Recognition of a CGNR zinc finger protein by a small binder

A surface made of an exposed strand edge and neighbouring helices poses a mixed chemical problem. Its backbone needs hydrogen-bond partners, its nonpolar patches need cover, and its charges need water or an opposite charge. Here that surface belonged to a zinc finger CGNR domain-containing protein from Pseudomonadota, and the binder was a 65-residue miniprotein. All structures and binding effects described were computed, and only experiments could confirm them.

Target sequence: MTETSTLHFIGDDLALDFINSAYGVGDAHRDHFDSGDGVVAWMEAAGLPVSRLDADGRGRLWMAARSLRDTALELVEARKRGERGDPAALNRVLSLGQACHELVWNDDGSPSLALRQRADSPEALLLPVAEALGNLLAHVDFQLVRQCEGDACTLWFHDHTKAHHRRWCSQASCGNRMKVAAWRARKRG

Starting binder sequence: MPPVEVFVYEYPDQVAVAAFAHSERGVRMVRTAADLEGLSEEEREEIIRSLVRARREAAERRLEE

Co-folded model of the target and the binder:
């Protein structure tokens, strides 16, 4: 028995995985952002660059990550309700990258554009997360952004299924647990 | 908007490259990172261009799924 679910990358969206860095309720609540080391570990597991940071840099990254996660959850929840959220904190992170287009020749000889940003602050390490959040909010049908239906589960996911029928963070965990619970309830009744 | 957008996040010693694939089923992100420490400016630019091409190709494959 292990805490193999200590880092949850089941949201099928980087911004949702970021929100899911805190999960559970009551005594089962866990928060991977309890420290700067926790944030660094999450970013490494997410495949994001993490520059070498001294204690100051880790503290700044830690504070920025918690702030961005708070605003990400608020914006996702507002979007689910059909309401406007306050984009100020997200836009502050996005402003840390000064994007310029760069033309790139593809292998087949066709040209395309990429957005290139340079930054060197600890907070700017969160730019990929902020960009993913902006894309989620602006371009995804929020009927497909859902919370797991499992009892006491708080995990968010983006349903990419063709029939739009995903109900749980994973079938192997919450899906199976809820089927077993329903079976047991019928046996008692 | 274009179905694939590519972003390059360049830090002093590292780079991340992400591509977003936009389809009817939603947005998918493919990403990678690389160490740039000790590389010349020319080597950095070649690595970045290579990552951009690879991530764009990977994102395009996601559109076909």

In the starting model, the binder's first strand paired with target L115, Q117 and A119, while two further strands and a helix covered the surroundings. Each candidate was compared with the parent sequence, meaning the best design up to that point.

The first candidate changed A to L at position 16, in the second strand, where alanine touched target P49. The edit was predicted to be beneficial and was carried forward. Leucine reached target L48 and P128 as well, probably filling nonpolar space that a methyl group left open.

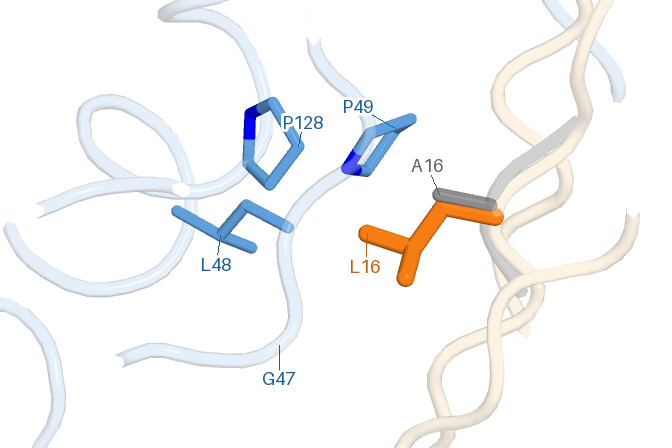
A to L at position 16 beside target L48, P49 and P128, with the old side chain gray, the new one orange and target residues blue. Each close-up shows one of several predicted models, with close polar atoms joined by dashes; the discussion ignores those that don't recur across predictions.

The second candidate combined F to H at position 20, R to H at 25, I to T at 48 and R to W at 56. F20 had lain against target E131, A132 and N135, R25 against H160 and K162, and I48 lightly against R116, while R56 hydrogen-bonded to S112 and L113. Together the edits were predicted to be strongly deleterious. Binder H20 retained only target N135, through a hydrogen bond, H25 and T48 made glancing contacts, and W56 formed no hydrogen bonds. Any of these changes could have contributed.

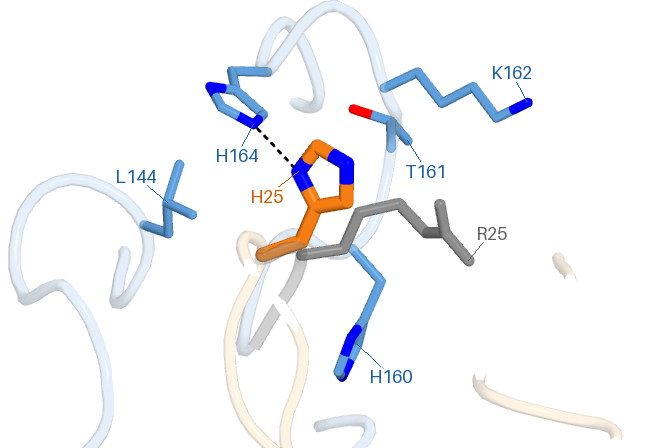
R to H at position 25, near target L144, H160, K162 and H164.

Next came P to F at position 12 and E to V at 37, both in loops. Proline had rested on target D120, and glutamate formed a salt bridge with target R52. The predicted effect was strongly deleterious. Phenylalanine found no stable partner and valine only grazed the arginine, suggesting the loss of a loop restraint, a charge pair or both.

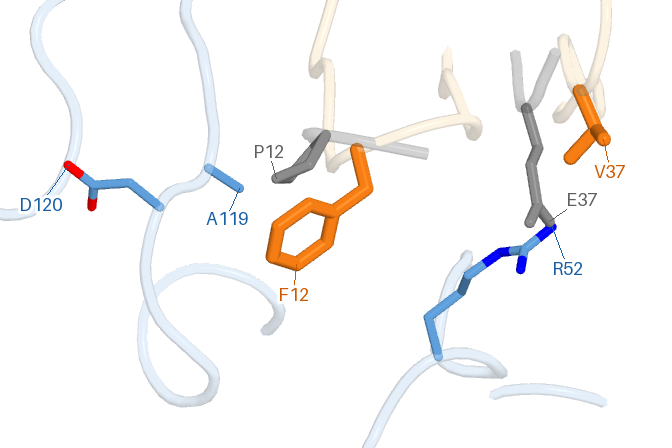
P to F at position 12 and E to V at 37, with target R52, A119 and D120.

The fourth candidate changed I to Q at position 48, a helix residue that only brushed target R116. This edit alone was predicted to be strongly deleterious, and the complex could not be modelled reliably. So slight a contact did not explain the result, although isoleucine may have supported the binder's own fold.

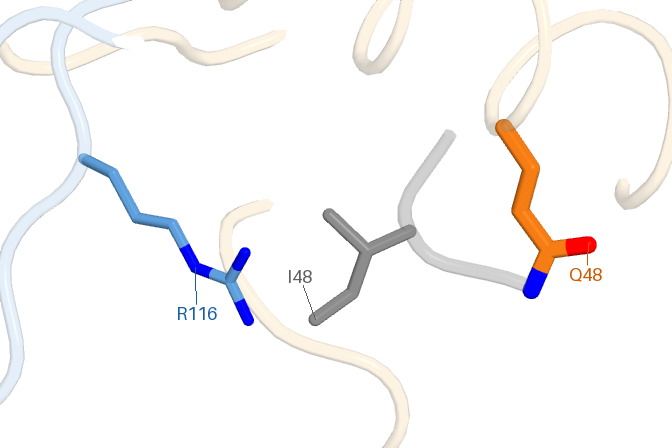
I to Q at position 48 near target R116, with the variant laid onto the parent's pose.

The fifth changed L to Q at position 16, where leucine met target L48, P49 and P128. It was predicted to be strongly deleterious. Glutamine kept only L48, and binder Y11 also lost target P49. Since the two side chains are similar in size, the result suggested that this patch favored nonpolar bulk over an amide.

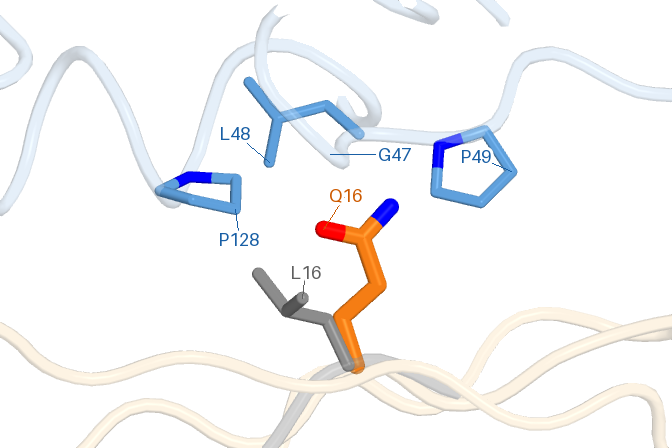
L to Q at position 16, among target L48, P49 and P128.

In the sixth, F to A at position 7 accompanied E to R at 45. F7 had covered target L115 and E131, while E45 paired with target R116, close to the like-charged E102. The pair was predicted to be deleterious. Alanine scarcely reached its neighbours, and arginine had no lasting contact. Lost packing and the broken salt bridge were both plausible causes.

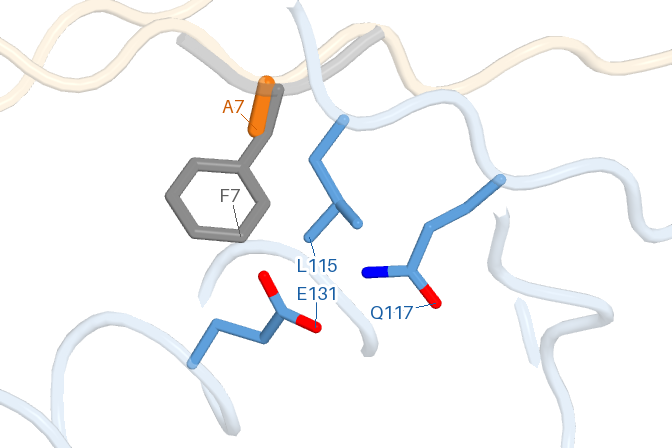
F to A at position 7, beside target L115, Q117 and E131.

The seventh candidate carried F to I at position 20 and R to Y at 28. The old residues had touched the target helix at E131, A132 and N135, and target H160, respectively. The prediction was deleterious. Tyrosine preserved the H160 contact, but isoleucine merely skimmed N135, so loss of the broad phenyl face seemed the likelier cause.

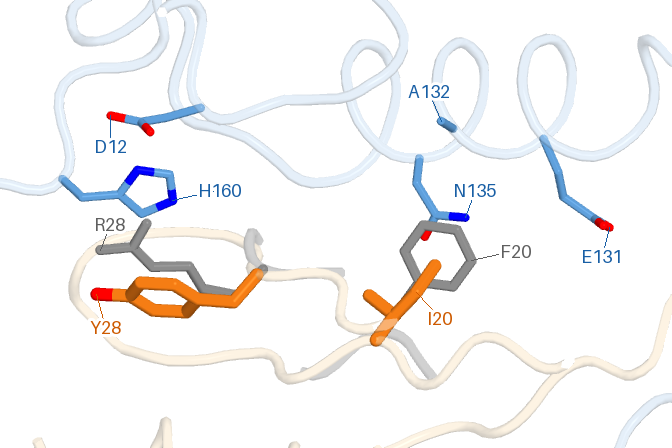
F to I at position 20 and R to Y at 28, with target E131, A132, N135 and H160.

The eighth joined E to G at position 10 with D to N at 13. E10 had formed salt bridges with target R116 and R118 and backbone bonds with Q117 and A119, while D13 hydrogen-bonded to target S51. These edits were predicted to be strongly deleterious, leaving no dependable binding geometry. Glycine may have loosened the strand besides removing its charge, though it was not tested alone.

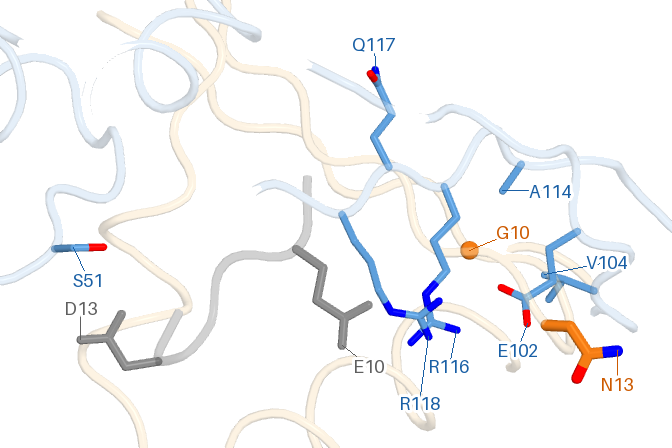
E to G at position 10 and D to N at 13, laid onto the parent's pose near target S51, R116 and R118.

The ninth changed R to Q at position 28, which touched target H160, and E to I at 45, the partner of target R116. A deleterious effect was predicted. Glutamine still met H160, whereas isoleucine had no persistent contact. As in the sixth candidate, the salt bridge to R116 probably outweighed any repulsion from target E102.

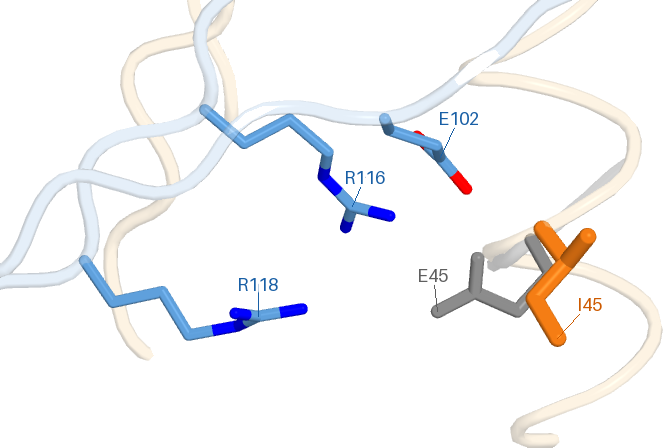
E to I at position 45, near target E102, R116 and R118.

The tenth combined Y to I at position 9, P to D at 12, Q to E at 14 and F to Y at 20. Y9 had contacted target Q117, L127 and P128, P12 met D120, Q14 met P49 and V50, and F20 lay along E131, A132 and N135. The set was predicted to be strongly deleterious and gave no trustworthy model. An aspartate beside target D120 might have been repelled, but no single cause could be identified.

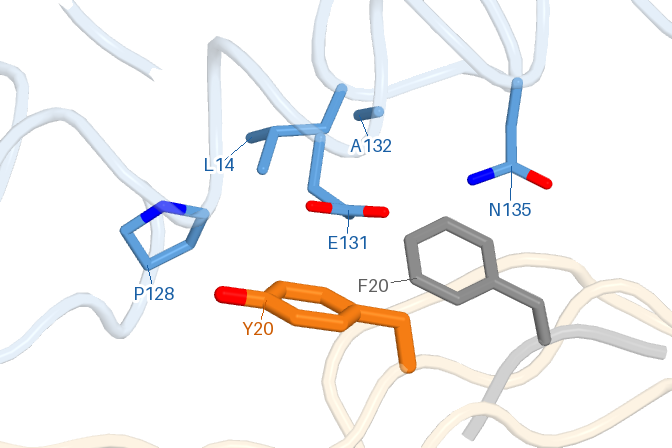
F to Y at position 20, laid onto the parent's pose beside target E131, A132 and N135.

The eleventh brought Y to S at position 9, E to V at 10, Q to R at 14 and R to M at 28. The old side chains had engaged, in order, the target's L127 and P128 patch, R116 and R118, P49, and H160. This combination was predicted to be strongly deleterious. Binder R14 and M28 stayed in contact, but S9 offered only a hydrogen bond to target Q117, and V10 kept its backbone bonds without the salt bridges. Strand pairing apparently needed the support of side chains.

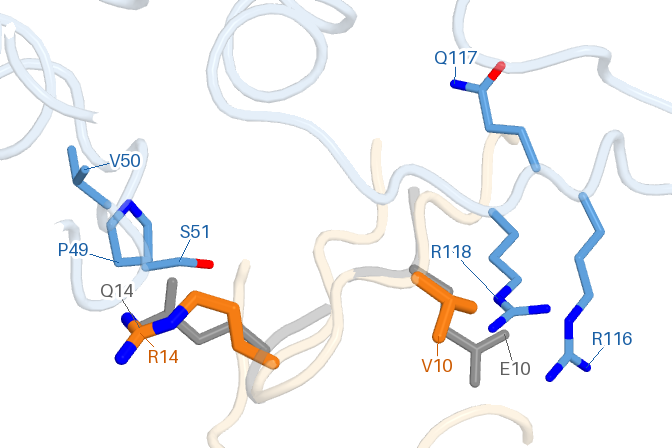
E to V at position 10 and Q to R at 14, with target P49, V50, R116 and R118.

The twelfth candidate changed F to V at position 7 and Y to F at 9, where the rings had touched target L115 and E131, and Q117, L127 and P128, respectively. The pair was predicted to be beneficial and entered the parent sequence. Valine met target L115 and Q117, while F9 kept the tyrosine's contacts and added E131. The strand-favoring valine and the less polar ring may have fitted better together.

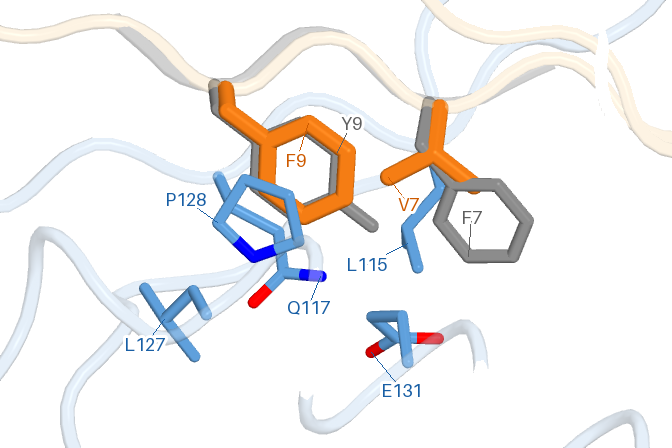
F to V at position 7 and Y to F at 9, against target L115, Q117, L127, P128 and E131.

The thirteenth changed Y to F at position 11. Tyrosine had sat among target P49, A119, A124 and L125, hydrogen-bonding to the A124 backbone. The edit was predicted to be neutral and was not kept. Phenylalanine preserved the packing without the hydrogen bond, implying that the hydroxyl contributed little overall.

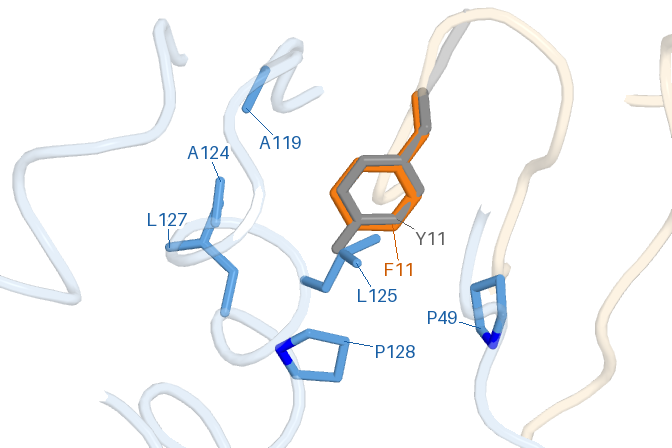
Y to F at position 11, amid target P49, A119, A124 and L125.

The fourteenth repeated Y to F at position 11, adding R to Y at 31, D to N at 35 and E to R at 57. R31 had hydrogen-bonded to the backbone of target A46, while D35 and E57 lacked regular partners. The group was predicted to be beneficial and became the parent sequence. Binder Y31 kept the A46 bond and added target L48, R57 formed a salt bridge with target D107, F11 exchanged target A119 for P128, and N35 remained free. Since the edit at 11 was neutral alone, the added packing and charge pair were likely contributors, though neither was isolated.

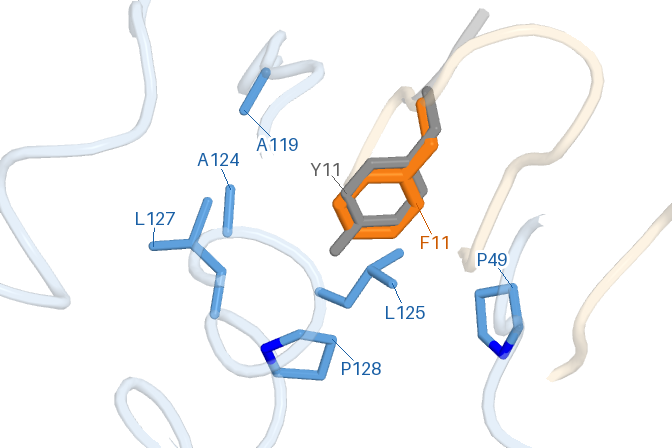
Y to F at position 11, with target P49, A124, L125 and P128.

The fifteenth combined F to Y at position 9, F to Y at 20, M to Q at 29 and Y to R at 31. F9 and F20 had flanked target E131, M29 touched target L14, and Y31 met target A46 and L48. The edits were predicted to be deleterious. Binder Y9 gained a hydrogen bond to E131, but Y20 kept only N135, Q29 hardly reached L14, and R31 traded L48 for L14. The extra bond probably could not offset weaker nonpolar packing.

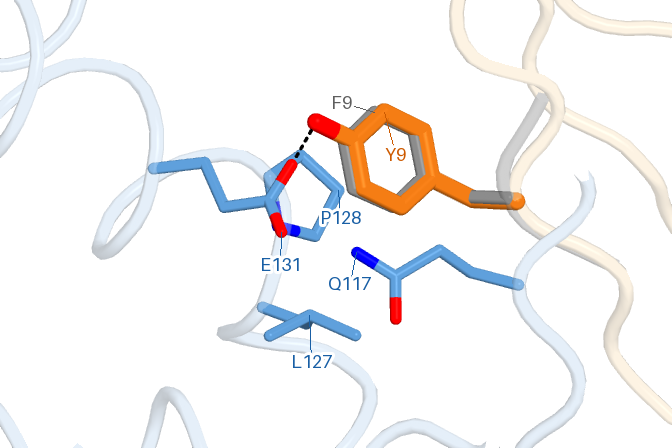
F to Y at position 9, beside target Q117, L127, P128 and E131.

The fourteenth candidate was the best overall. Its interface was modelled with confidence, and it was predicted to be a large improvement on the starting design.

Final binder sequence: MPPVEVVVFEFPDQVLVAAFAHSERGVRMVYTAANLEGLSEEEREEIIRSLVRARRRAAERRLEE

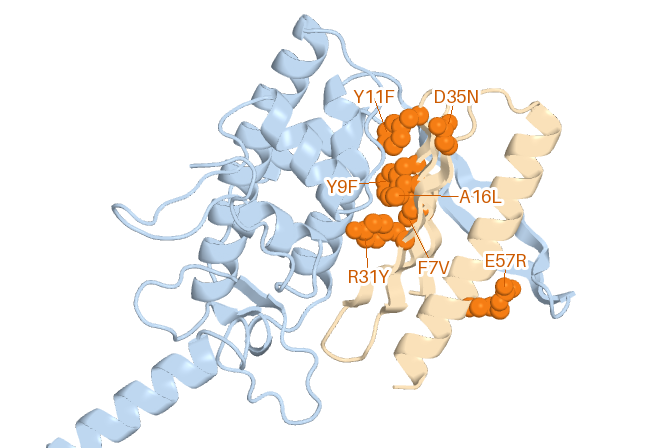
The final complex, with the target pale blue, the binder pale orange and side chains differing from the start as orange spheres.

The predictions favored a binder whose positions 6, 8 and 10 paired with the target strand, backed by nonpolar side chains. These were valine at 7, aromatic rings at 9 and 11 around target P128, leucine at 16 against target L48 and P49, and phenylalanine at 20 along the target helix. Tyrosine at 31 offered both packing and a hydrogen bond. The favored charges complemented the target, with glutamates at 10 and 45 facing R116 and arginine at 57 facing D107.

The clearest edits to avoid were glutamine at 16 and at 48, each predicted to be strongly deleterious alone. Evidence from combined edits also argued against shrinking the ring at 9, replacing F20 or P12, or removing the binder's acidic partners for the target's arginines.